A binder to this site on the fibronectin type-III domain-containing protein from Bacillariophyta faced a mixed chemical surface. Strands bearing nonpolar side chains and exposed backbone groups lay among charged and polar residues, and covering such polar groups costs energy unless their bonds to water are replaced.

Target sequence: MSASIPAGPKPELIEATETTISVEFKPISSIDKYELEWKQIEHQWDTKPVGSISLSVQGEGKLVTGEAIDLLPGMTYCVRSYCINSDGLKGTPGPELIIDTEQVGCTPKSEKSCGCIIQ

Starting nanobody: QWQLVESGGGLVQAGGSLRLSCTASGFSVEGNANGWYRQTAGNEREWVAFINRYGRLTYADSVKGRFTISRDNAKNTVYLQMNSLKPEDTAVYYCATVNYAVSYELSWGQGTPVTVSS

All structures and binding effects described here were computed, and however plausible, they remain unmeasured predictions. Residues were numbered sequentially along each chain, without an antibody numbering scheme.

Step 1 combined F50K and N52Q in CDR2. Binder Phe50 had rested against target Ile41 and Thr76, while Asn52 hydrogen-bonded to the target's Gly74 backbone and touched Asp100. Computed binding went down sharply. No reliable pose emerged, though placing a charge against a largely nonpolar patch may have been costly.

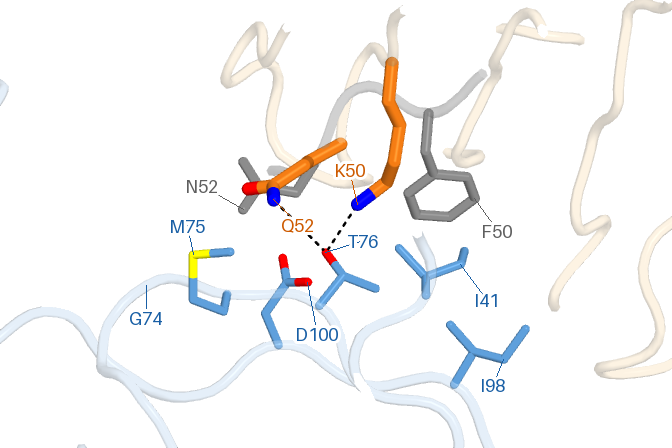
F50K and N52Q near target Ile41, Gly74 and Thr76, with old side chains gray, new ones orange and target residues blue. Here and below, any dashes link polar atoms that lie close in one sampled model; only those that persist from model to model count as bonds in the text.

Step 2 returned to the start with N52R and R56I, changing the partners of target Gly74 and Met75, respectively. The calculation disfavored the pair. The binder could not be placed confidently, leaving the cause unresolved.

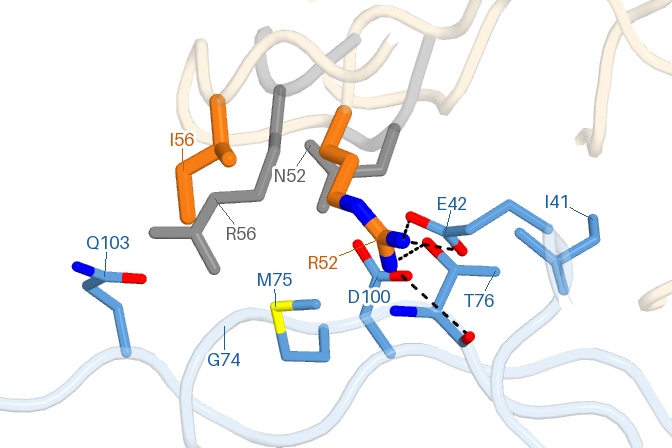
N52R and R56I near target Gly74, Met75 and Asp100.

In step 3, Y54D replaced a ring lying against target Gly74, Asp100 and Gln103, and L106Q replaced a leucine on target Ile98. Computed binding fell, and the geometry was uncertain. Repulsion from Asp100 and poorer cover for Ile98 were both plausible causes.

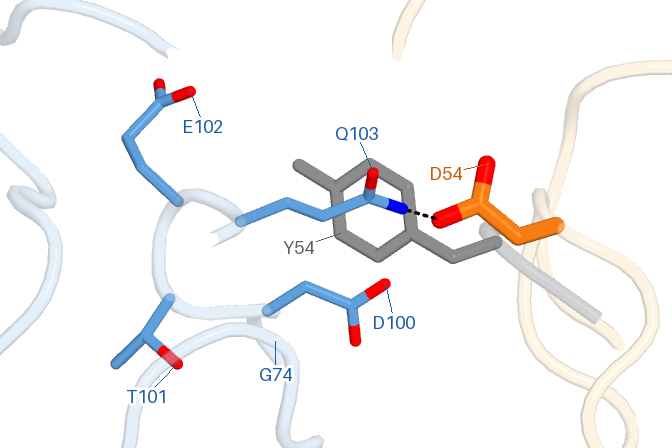
Y54D near target Gly74, Asp100 and Gln103.

Step 4 made Y104N and L106F in CDR3. Binder Tyr104 had touched target Leu13, Leu97 and Ile99 and paired its backbone with Ile98, which binder Leu106 also contacted. Computed binding was essentially unchanged, so the start remained the running best. Asn104 kept Leu97 and the backbone pairing and added a hydrogen bond to the Ile98 backbone, perhaps offsetting lost packing. Phe106 still covered Ile98.

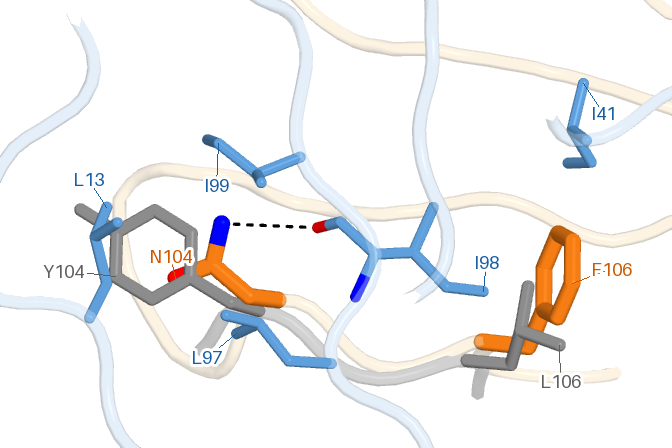
Y104N and L106F near target Leu13, Leu97 and Ile98.

Step 5 introduced N52K, at the hydrogen bond to target Gly74, and T58D, where threonine had touched target Glu42. The mutations were predicted to destabilize the complex greatly. No dependable structure resulted, but an aspartate beside Glu42 could have been repelled.

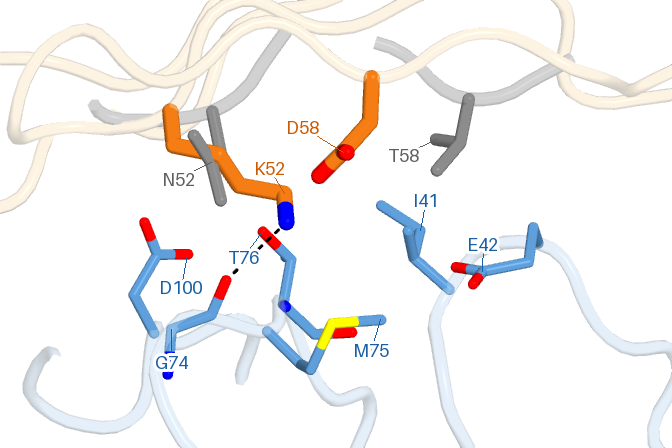
N52K and T58D near target Glu42 and Gly74.

Step 6 paired E30G, at a CDR1 position without steady contact, with Y104D, which removed the ring from target Leu13, Leu97 and Ile99. Computed binding went up, making this the running best. In a shifted pose, Gly30 grazed target Ser113, while Asp104 touched Leu13 and Leu97 and hydrogen-bonded to the Leu13 backbone, despite the like charge of nearby target Glu12. Binder Tyr100 gained a bond to the target's Asp100 backbone. The new fit may have helped, but neither mutation could be credited alone.

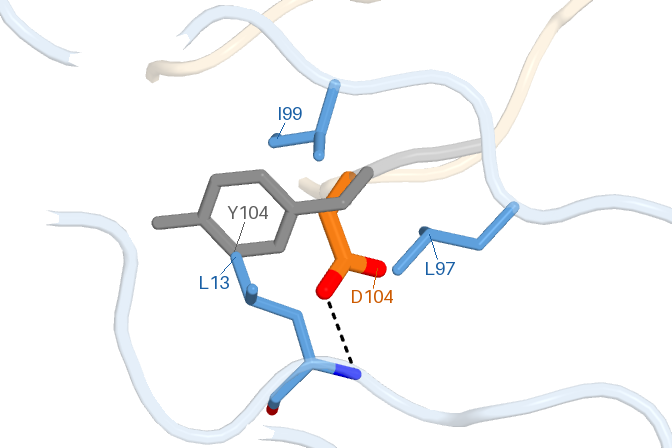
Y104D near target Leu13, Leu97 and Ile99, with the old binder overlaid on the new pose.

Step 7 applied F50M and N52T to this design. Phe50 had come to span target Ile41, Thr76 and Ile98, and Asn52 still bonded to target Gly74. This variant was strongly disfavored by the calculation. Without a trustworthy pose, loss of the flat ring or the amide's reach could only be suspected.

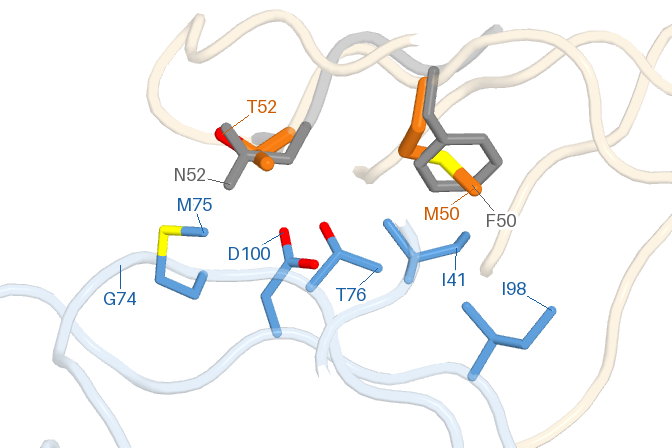
F50M and N52T near target Ile41, Gly74 and Ile98.

Step 8 tested R53W and Y54W. Arg53 had contacted target Asp100 and Pro108, and Tyr54 target Gly74, Glu102, Gln103 and Cys114. A large drop in computed binding followed. The pose was unresolved, and two bulky indoles may have been hard to accommodate.

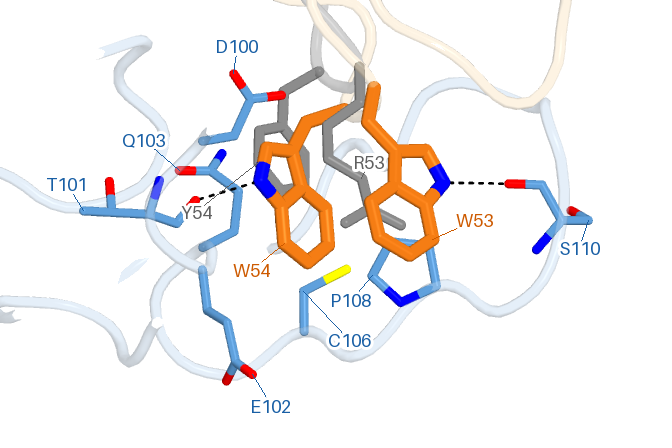
R53W and Y54W near target Asp100, Gln103 and Pro108.

In step 9, G55M changed a glycine that brushed target Ile118, and L106F enlarged the side chain on target Ile98. Computed binding declined. Met55 only skimmed target Gln119 and Phe106 stayed on Ile98, so the contacts did not explain the loss.

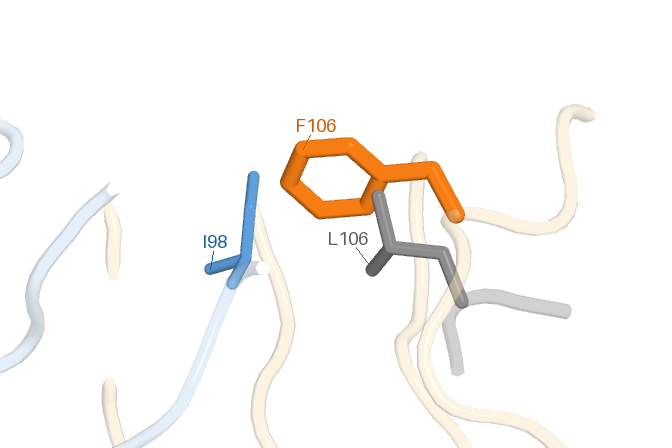
L106F beside target Ile98.

Step 10 combined G55K, at the same glycine, with Y100R. Binder Tyr100 had lain against target Ile99 and Asp100, hydrogen-bonding to the latter's backbone and side chain. The pair was predicted to destabilize the complex. The pose moved, Lys55 found no steady partner, Arg100 scarcely reached either target residue, and binder Arg53 lost its backbone bond to Asp100. An opposite charge apparently could not replace the tyrosine's fit.

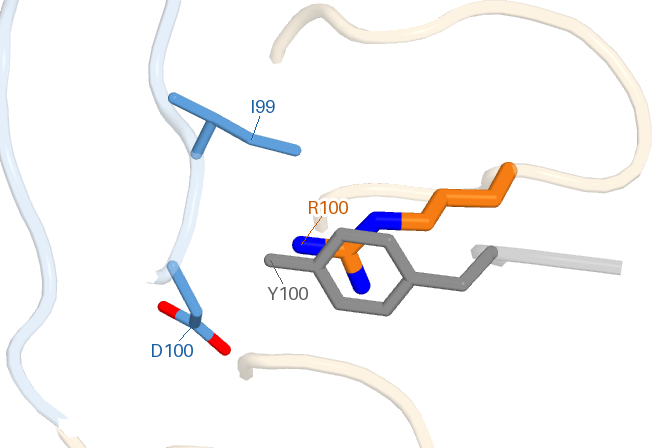
Y100R beside target Ile99 and Asp100.

Step 11 made A33L and D104N. Ala33 had lightly touched target Asp100, while Asp104 sat on target Leu13 and Leu97, near Glu12. The calculation favored this variant, which became the running best. In another pose shift, Leu33 reached target Thr76, and Asn104 packed against target Leu97 and Ile98, bonding twice to the Ile98 backbone. Binder Arg53 gained a salt bridge to Asp100, although binder Trp47 and Phe50 lost some packing. Charge relief, backbone pairing and the larger leucine could each have contributed.

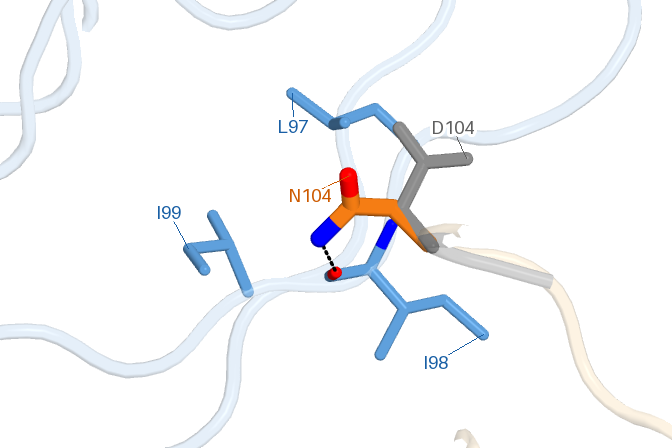
D104N near target Leu97, Ile98 and Ile99, with the old binder overlaid on the new pose.

Step 12 brought R53Y, at that salt bridge, and Y54H, at the ring touching target Gly74 and Gln103. Computed binding went down. Tyr53 bonded through its backbone to target Asp100, and His54 kept both ring contacts while adding target Glu102 and a bond to the Thr101 backbone. The lost charge pair possibly outweighed these additions.

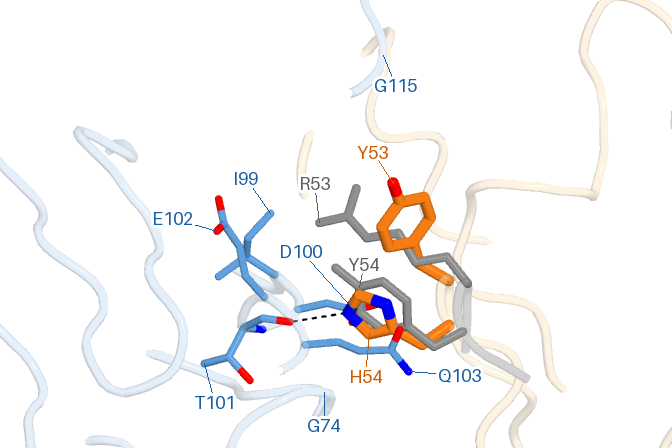
R53Y and Y54H near target Asp100, Thr101 and Gln103.

Step 13 introduced R56G and E105R. Arg56 had touched target Met75 and formed a salt bridge with Glu42, and Glu105 had formed another with target Lys10. Marked destabilization of the complex was predicted. The binder shifted, Gly56 made no lasting contact, and Arg105 lay against the likewise positive Lys10. Losing both bridges probably cost more than a new one between binder Arg53 and target Glu102 returned.

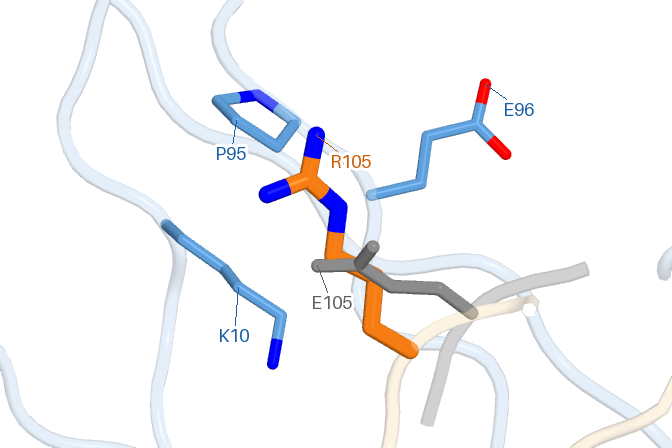
E105R near target Lys10 and Glu96.

In step 14, N52T and Y54N replaced the amide bonded to target Gly74 and the ring on Gly74 and Gln103. Computed binding fell steeply. Thr52 merely grazed target Thr76, as Asn54 did target Asp100 and Gln103, while binder Arg53 and Tyr100 lost bonds to Asp100. The smaller side chains seemed to loosen the surrounding interface.

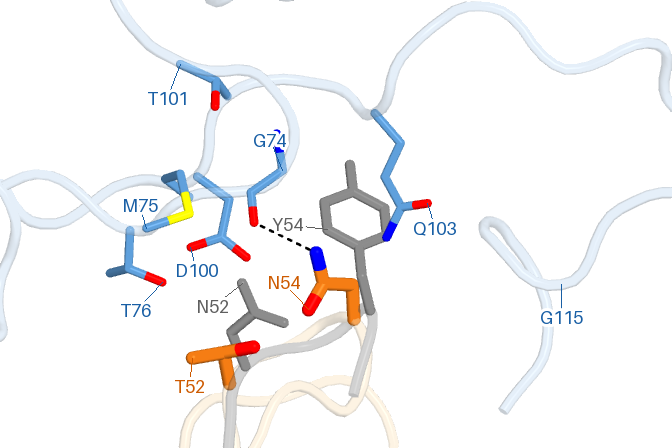
N52T and Y54N near target Gly74, Thr76 and Gln103.

Step 15 altered the same contacts with N52L and Y54L. The calculation heavily disfavored the result. Leu52 met target Ile41, Leu54 hardly reached target Gln103, and the repositioned binder gained framework contacts while losing packing at its positions 33, 53 and 56. Leucine's side chain cannot hydrogen-bond, which may have let CDR2 slip.

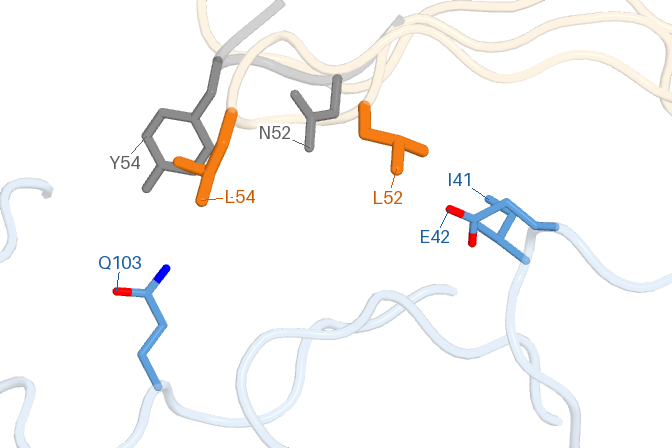
N52L and Y54L near target Ile41, Glu42 and Gln103, with the old binder overlaid on the new pose.

Step 16 joined S28T, at a serine without steady target contact, to N52H, at the bond to target Gly74. The pair was predicted to stabilize the complex and was carried forward. His52 hydrogen-bonded to target Glu42 and Thr76, and binder Phe50 and Thr58 gained interactions with Glu42, although the binder's Leu33 contact and Arg53 salt bridge disappeared. Because Thr28 also lacked a steady partner, histidine was the likelier contributor, though it was not tested alone.

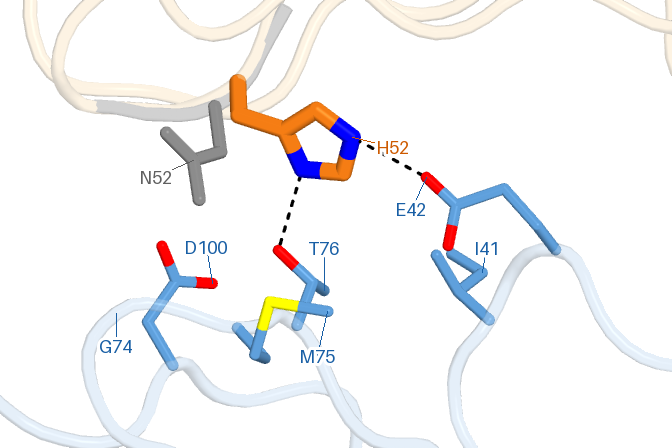
N52H near target Glu42, Gly74 and Thr76.

Step 17 made T58S and L106D, where threonine had bonded to target Glu42 and leucine had covered target Ile98. Computed binding dropped far below that of the running best. Ser58 preserved the Glu42 contacts, but Asp106 disengaged, binder Asn104 lost its backbone pairing, and binder Glu105 left target Lys10. This pattern suggested that charge beside Ile98 had unsettled CDR3.

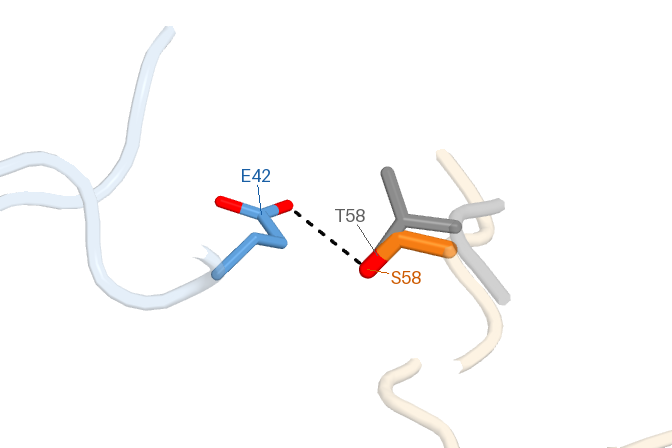
T58S beside target Glu42.

The overall best came from step 16 and carried S28T, E30G, A33L, N52H and Y104N. Its computed binding was far above the start's, with moderate confidence in the predicted interface.

Final sequence: QWQLVESGGGLVQAGGSLRLSCTASGFTVGGNLNGWYRQTAGNEREWVAFIHRYGRLTYADSVKGRFTISRDNAKNTVYLQMNSLKPEDTAVYYCATVNYAVSNELSWGQGTPVTVSS

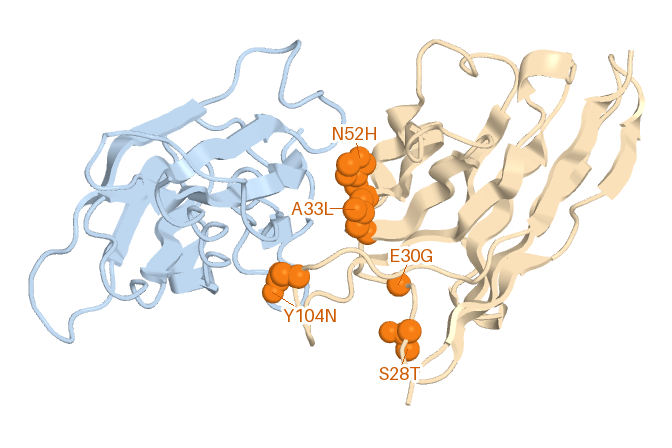
The whole final complex, with the target pale blue, the binder pale orange and side chains differing from the start as orange spheres.

The predictions favored a CDR3 that followed the target strand from Leu97 to Asp100. On the binder, this meant nonpolar Val98 and Leu106 against target Ile98, an Asn104 amide bonding to that residue's backbone, aromatic Tyr100 across target Ile99 and Asp100, and acidic Glu105 facing target Lys10. In CDR2, they favored aromatic Phe50 on target Ile41, hydrogen-bonding His52 and Thr58 around target Glu42, Tyr54 on target Gln103, and arginines at 53 and 56 by target Asp100 and Met75. Framework Trp47 added packing on Glu42.

Because mutations came in pairs, individual preferences remained inferences. The calculation disfavored variants with glutamine, arginine, lysine, threonine or leucine at binder position 52, replacements for the rings at 50, 54 or 100, a polar residue at 106, or like charges facing target Lys10 or Glu42.